The target was a bacterial RNA-binding domain-containing protein.

Target sequence: PIYNNHSTIDIEGVIRRSEIELASYELKQGILQLHGEREENPQVTEKIINTICAMANNGKGSTGKIIIGVTDKEQHATLISQLDRIEPLKIGSRYVVGVKREATRLNLSLEHYFAKWATAIRNSELSEPLKGQVLSTMDFNDFYGLGILIISVPPQQNVSSVGDNVYWRDADNTKLATGIQVARIAQRF

Starting minibinder sequence: GDSDDDEFFEKVKDAFRTLRLALKNHFRQFKEDYKKDGSKKTYDTFLSNLAIIFLLFSEYFKRVLR

Predicted starting complex, target first:
């Protein structure tokens, strides 16, 4: 279900904090390629799932937020504005481009667009209870008519994984852990 | 009580799951390293880091299972 569980002020705060708290925030413009036939890029969904895992592995008390509908690149915001005929909203050094434009292009209702992301996470090998927790708290906010999808990563008691893979955040980068790195990540819990 | 025992066994299972993940990823790394350089150095590095993994998990098990 789609709910406005985050205020506009909360979302603006997250976007601004994403410039500073690199390991706890991730921004994605959307899932559609910005060239050619505007096909879906399945690597975006894969990166999101791996990043959920990585943020959960920051430590016992750590949280994270992933915002879909925002880019940190002015060039991408300009291109999206031209391709999808929307006016980006600048917040700090970030550009809100929204996800309603993608639902429209895919000929999907907002509910079906939201379900598209939820299904990708549900079908992933993201470990429990993290997967279920993420799914139960996924949120959508209209955000000045542009639409933003919010994925919240709650604290975990143990190491999270995607199948046999363990991911971790190196600043704003999501990386696959080696065996020693898995052992060191375990110390955080 | 029975619920305390269940919580203990869940902690034990999770600790072993985490060790399994570390070992699987360590063996995956070894396979990749061996393809690039199958020398004694690659094998020695694998064994040295395996020992480190077990040392770290000794500390992890002590903490988690208390």
């Amino acid at each position: 279900p789609i709910y406005n569980n985050h205020s506009t002020i909360d979302i603006e705060g997250v976007i601004r904090r994403s410039e500073i708290e690199l390991a706890s925030y991730e921004l994605k413009q959307g899932i559609l390629q910005l060239h050619g036939e505007r096909e879906e890029n399945p690597q975006v969904t894969e990166k999101i799932i791996n990043t959920i895992c990585a943020m959960a592995n920051n430590g016992k008390g750590s949280t994270g937020k992933i915002i879909i509908g925002v880019t940190d690149k002015e060039q991408h915001a300009t291109l999206i504005s031209q391709l999808d005929r929307i006016e980006p909203l600048k917040i700090g050094s970030r550009y809100v481009v929204g996800v309603k434009r993608e639902a429209t292009r895919l000929n999907l209702s907002l509910e079906h667009y939201f379900a598209k992301w939820a299904t990708a996470i549900r079908n992933s090998e993201l470990s429990e209870p993290l997967k279920g927790q993420v799914l139960s708290t996924m949120d959508f906010n209209d955000f000045y008519g542009l639409g933003i999808l919010i994925i919240s990563v709650p604290p975990q008691q143990n190491v999270s994984s995607v199948g046999d893979n363990v991911y971790w955040r190196d600043a704003d980068n999501t990386k696959l852990a080696t065996g020693i790195q898995v052992a060191r990540i375990a110390q955080r819990f | 009580g029975d619920s305390d025992d269940d919580e203990f066994f869940e902690k034990v299972k999770d600790a072993f799951r985490t060790l399994r993940l570390a070992l699987k990823n360590h063996f995956r790394q070894f396979k990749e390293d061996y393809k690039k350089d199958g020398s004694k150095k690659t094998y020695d590095t694998f064994l040295s880091n395996l020992a480190i993994i077990f040392l770290l998990f000794s500390e992890y098990f002590k903490r988690v299972l208390r």

All structures and outcomes were predicted computationally, and none was tested experimentally.

The first variant combined Thr18→Tyr, Ala22→Phe and Tyr60→Glu in the binder, and the predicted effect was to weaken binding. On helix 1, Tyr18 added hydrogen bonds to target Asn158 and the Val159 backbone, while Phe22 reached target Ala183 and Ala186. On helix 2, Glu60 only grazed target Ala186, against which the tyrosine had rested. Lost packing or crowding by the new rings may have outweighed the gains, and the starting design remained the running best.

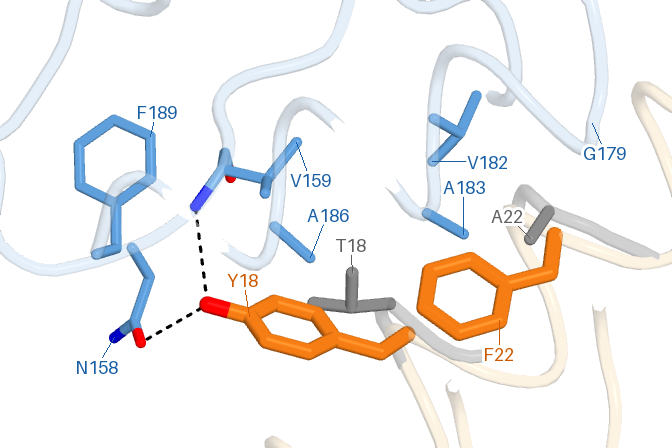
Binder Thr18→Tyr and Ala22→Phe near target Asn158, Val159, Val182 and Ala186, with old side chains gray, new ones orange and target residues blue. In every panel, a dashed line is a polar contact in that particular model; the text counts only contacts that most of the models share.

Taken on its own, Thr18→Val appeared to favor binding in the prediction. Both side chains lay against target Val159, so exchanging a hydroxyl for a methyl probably suited this nonpolar neighbor. Elsewhere, binder Tyr60 gained a hydrogen bond to target Asn158, and binder Arg17 lost one to target Ser161. This variant became the running best.

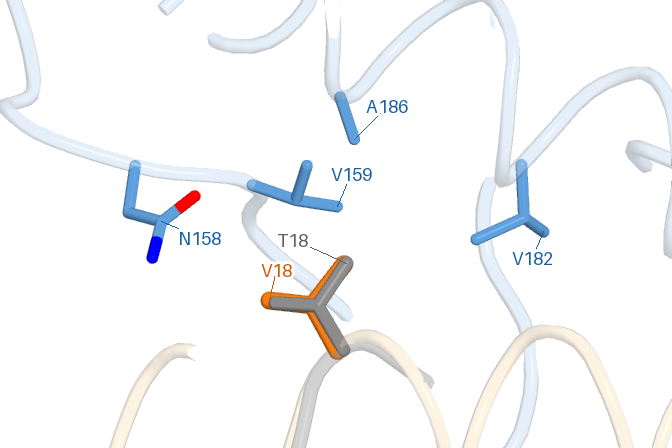
Binder Thr18→Val with target Asn158, Val159, Val182 and Ala186.

After Ala22→Val, the binder was expected to bind about as before. Alanine had touched target Val182, and valine also reached Gly179 and Ala183. Binder Phe57, however, lost its packing against the same target helix, possibly cancelling the gain. Ala22 was retained.

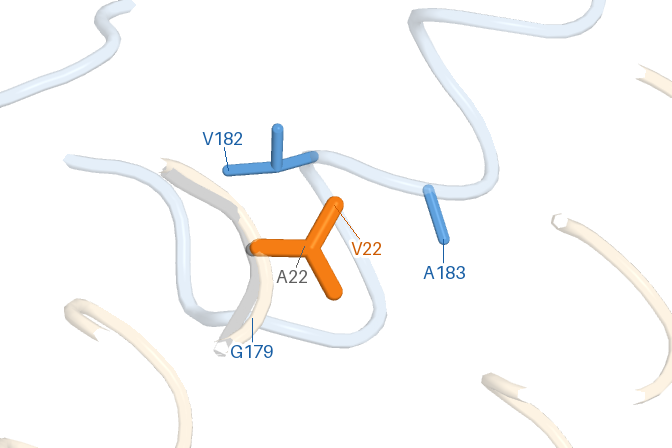
Binder Ala22→Val with target Gly179, Val182 and Ala183.

The affinity of the variant with Leu21→Phe, Leu56→Met and Arg63→Gln was estimated to be far below that of the running best. Phe21 kept leucine's target partners, Ser161, Asp164 and Val166. Met56 traded target Gln187, including a backbone hydrogen bond, for Arg184, and Gln63 lost arginine's hydrogen bond to the target Phe189 backbone. The decline could not be assigned to any single replacement, and none was kept.

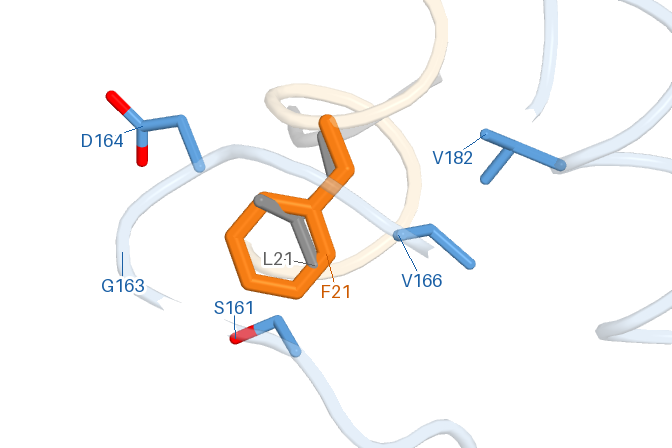
Binder Leu21→Phe with target Ser161, Asp164 and Val166.

Ile52→Glu, on helix 2, left predicted binding essentially as it was. Glutamate lay against target Ile180 as isoleucine had, suggesting that its methylene groups sufficed for this contact. The running best kept Ile52.

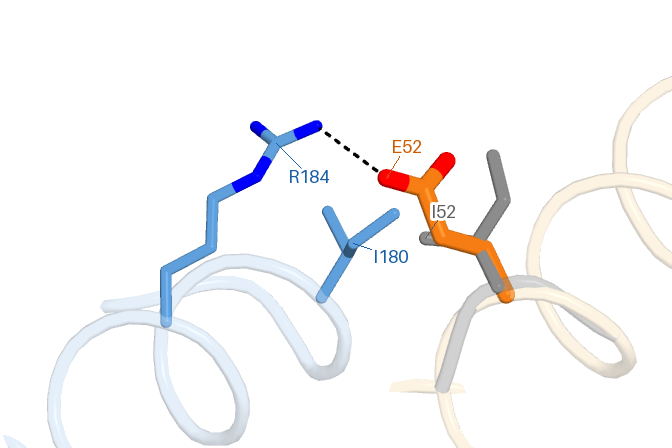
Binder Ile52→Glu with target Ile180 and Arg184.

Taken together, Leu21→Asn, Asn25→Ser and Phe57→Val were predicted to disfavor binding strongly. Asn21 lost contact with target Ser161 and placed a polar amide beside Val166. Ser25 hydrogen-bonded to the target backbone at Ala177 instead of Asp164, and Val57 scarcely reached target Ala183, where phenylalanine had covered both Ala183 and Ala186. Reduced hydrophobic packing was a plausible cause, and the variant was dropped.

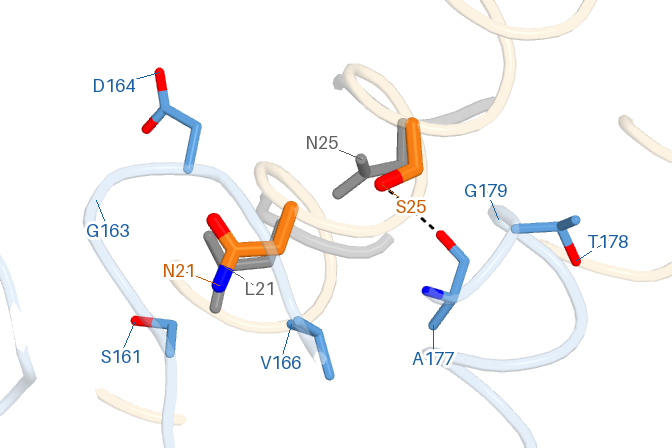
Binder Leu21→Asn and Asn25→Ser with target Asp164, Val166, Ala177 and Thr178.

After Glu7→Leu, Asn25→Ala and Phe57→Met, the binder was predicted to bind more tightly. Ala25 gave up the hydrogen bond to the target Asp164 backbone and settled against Thr178. Met57 kept contact with target Ala183 but not Ala186, and binder Arg63 regained a hydrogen bond to the target Ala186 backbone. Position 7 had no stable target contact before or after. Alanine's helix preference or methionine's flexibility may have helped, although their effects were not separated. All three replacements entered the running best.

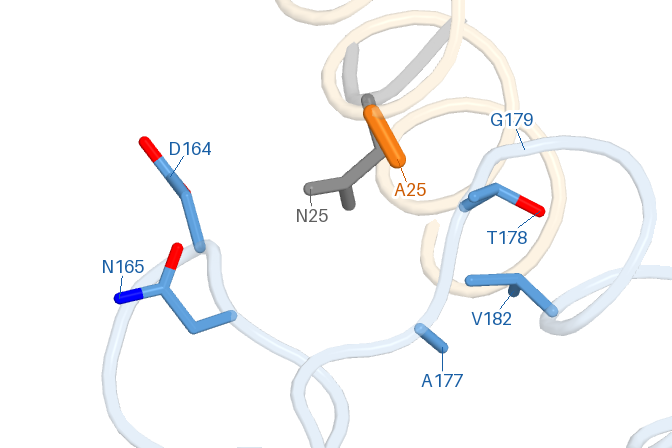
Binder Asn25→Ala with target Asp164, Ala177 and Thr178.

The Leu56→Lys variant's affinity was estimated to be close to that of the running best. Lysine preserved the packing against target Ala183 and the backbone hydrogen bond to Gln187. It also met target Arg184, where repulsion between like charges may have offset the new contact. It was not carried forward.

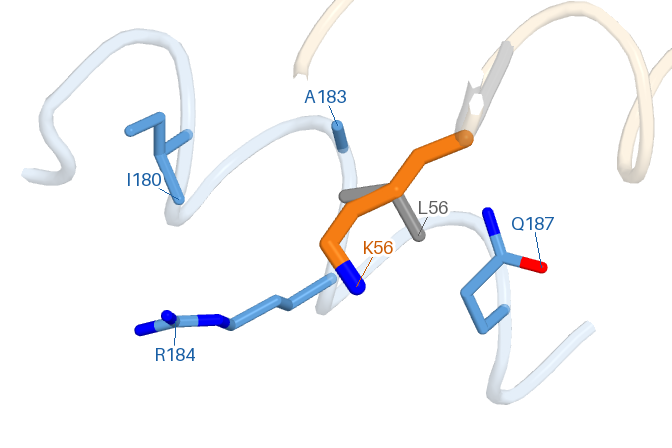
Binder Leu56→Lys with target Ala183, Arg184 and Gln187.

Arg63→Lys, near the end of helix 2, made little difference to computed binding. Arginine had hydrogen-bonded to the target backbone at Ala186 and Phe189, whereas lysine did so at Gln187 and Phe189, apparently an even exchange between two long, cationic donors. Arg63 stayed.

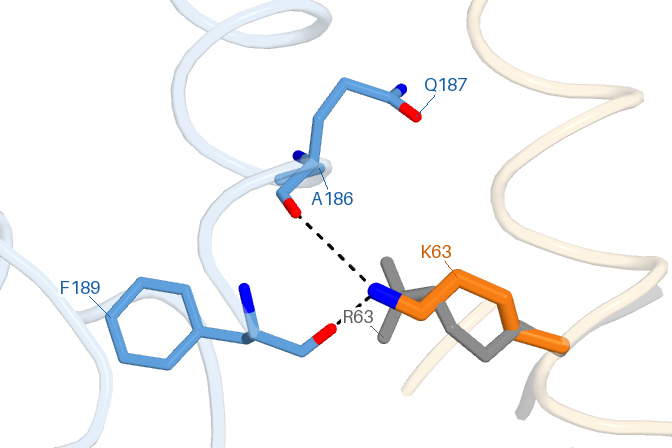
Binder Arg63→Lys with target Ala186, Gln187 and Phe189.

By itself, Leu56→Gln appeared binding-neutral in the prediction. Like leucine and lysine, glutamine rested on target Ala183 and kept the backbone hydrogen bond to Gln187, suggesting that these contacts did not require a fully hydrophobic side chain. Leu56 was retained.

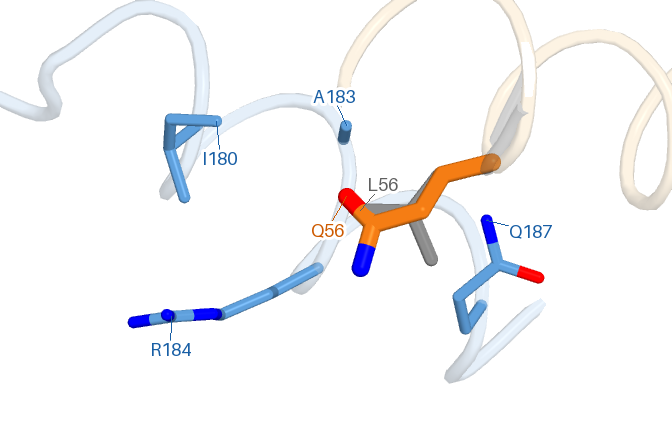
Binder Leu56→Gln with target Ala183, Arg184 and Gln187.

With Lys24→Arg on helix 1, the binder was expected to bind much as before. Arginine reproduced lysine's packing and salt bridge with target Asp164, consistent with the conserved positive charge. The running best was unchanged.

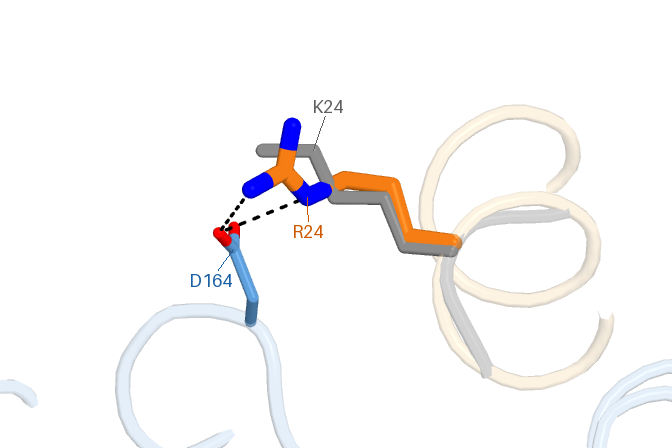
Binder Lys24→Arg with target Asp164.

For the Lys24→Ile variant, estimated affinity was similar to that of the running best. Isoleucine still touched target Asp164 but could not form the salt bridge, which therefore seemed to contribute little net stability. The replacement was not adopted.

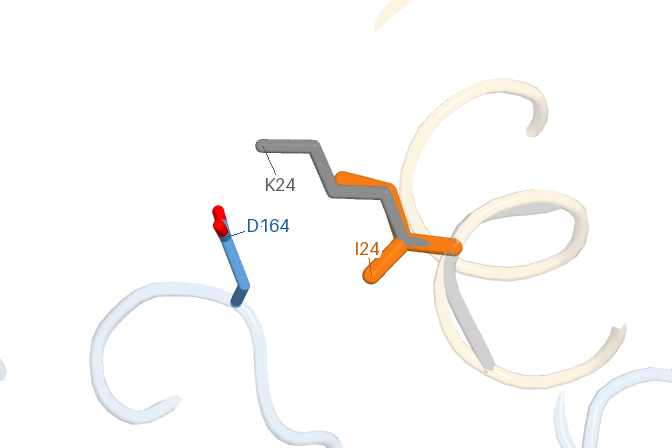
Binder Lys24→Ile with target Asp164.

The modelled effect of Arg63→Thr was to leave binding roughly unchanged. The short threonine lost the hydrogen bonds to the target backbone at Ala186 and Phe189 and only brushed the latter. The contacts did not explain this tolerance, which suggested that those bonds were dispensable. Arg63 was kept.

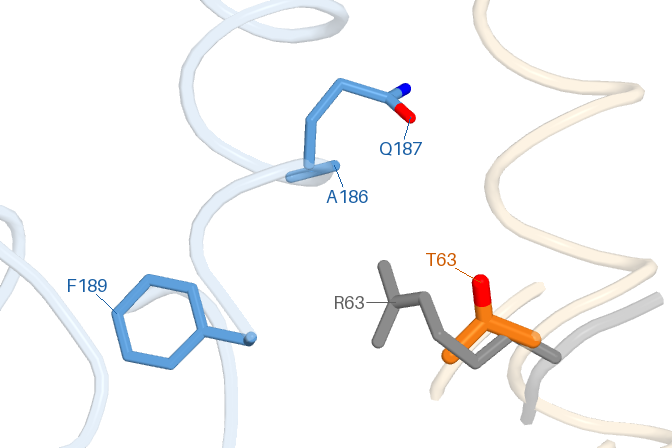
Binder Arg63→Thr with target Ala186, Gln187 and Phe189.

As a group, Asn49→Trp, Ile53→Tyr and Tyr60→Gly appeared to disfavor predicted binding sharply. The original residues had collectively engaged target Asn158, Gly179, Ile180 and Ala186, but none of the new ones held a stable contact. Binder Met57 also left target Ala183, while binder Leu55 moved onto it. The bulky rings may have displaced helix 2, and glycine may have destabilized it besides removing the tyrosine's contacts. The variant was discarded.

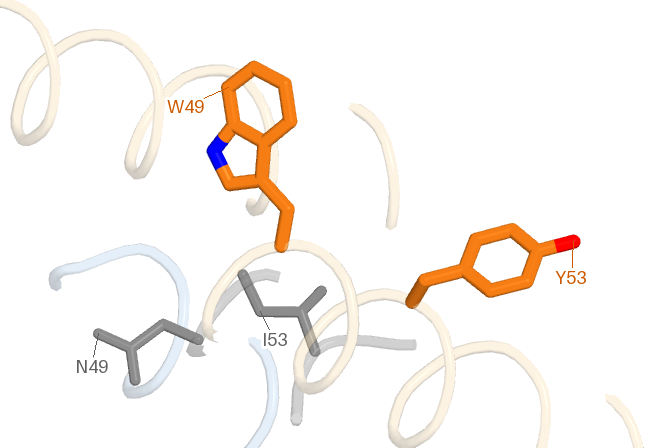
Binder Ile53→Tyr and Asn49→Trp, with the previous binder superimposed on the new pose.

After Arg17→Tyr, Val18→Glu and Ala25→Met, the binder was predicted to bind far more loosely. Tyr17 lost arginine's hydrogen bond to the target Val159 backbone. Glu18 formed one there, but brought a charge against a nonpolar side chain, and Met25 lay on target Leu176 instead of Thr178. Hydrogen bonds from binder Tyr60 to target Asn158 and from binder Arg63 to target Ala186 also disappeared. Partial burial of the carboxylate may have contributed, although no variant isolated it. None of these replacements was kept.

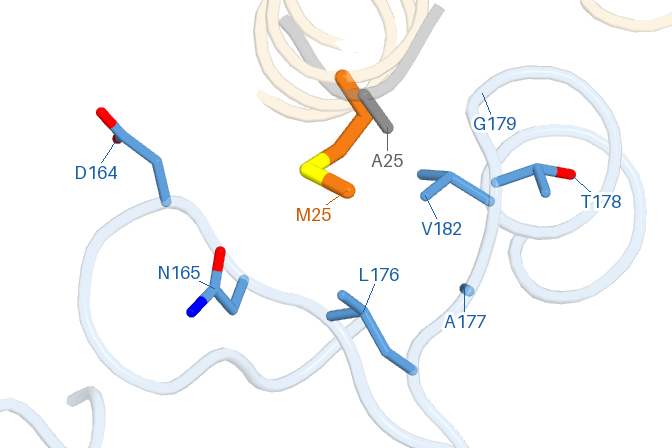
Binder Ala25→Met with target Asp164, Leu176 and Thr178.

The best design overall carried Glu7→Leu, Thr18→Val, Asn25→Ala and Phe57→Met. It was predicted to bind far better than the starting design, and its interface was modelled with confidence.

Final sequence: GDSDDDLFFEKVKDAFRVLRLALKAHFRQFKEDYKKDGSKKTYDTFLSNLAIIFLLMSEYFKRVLR

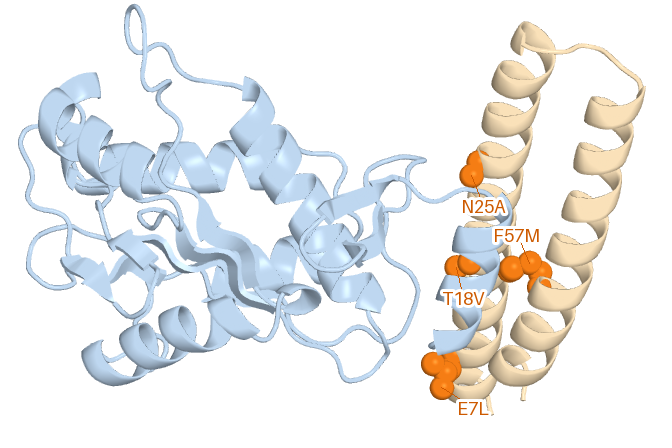
The final complex, with the target pale blue, the binder pale orange and side chains that differ from the start as orange spheres.

Overall, the predictions favored compact, largely nonpolar packing from two binder helices. On helix 1, this meant valine at 18 against target Val159, the only gain traced to a single replacement, with leucine at 21 against target Ser161, Asp164 and Val166, and small residues at 22 and 25 against target Val182 and Thr178. Around them, binder Asp14, Arg17 and Arg28 hydrogen-bonded to target Asn158, Val159 and Asn165, respectively. On helix 2, the favored arrangement placed Asn49 and Ile53 on target Ile180, Met57 on target Ala183, and Tyr60 between target Asn158 and Ala186. Binder positions 24, 52, 56 and 63 tolerated changes in charge or polarity. The predictions disfavored combinations that introduced aromatic rings at 17, 18, 21, 22, 49 or 53, put a charge at 18 or a polar group at 21, or removed Tyr60, although none of those changes was examined alone.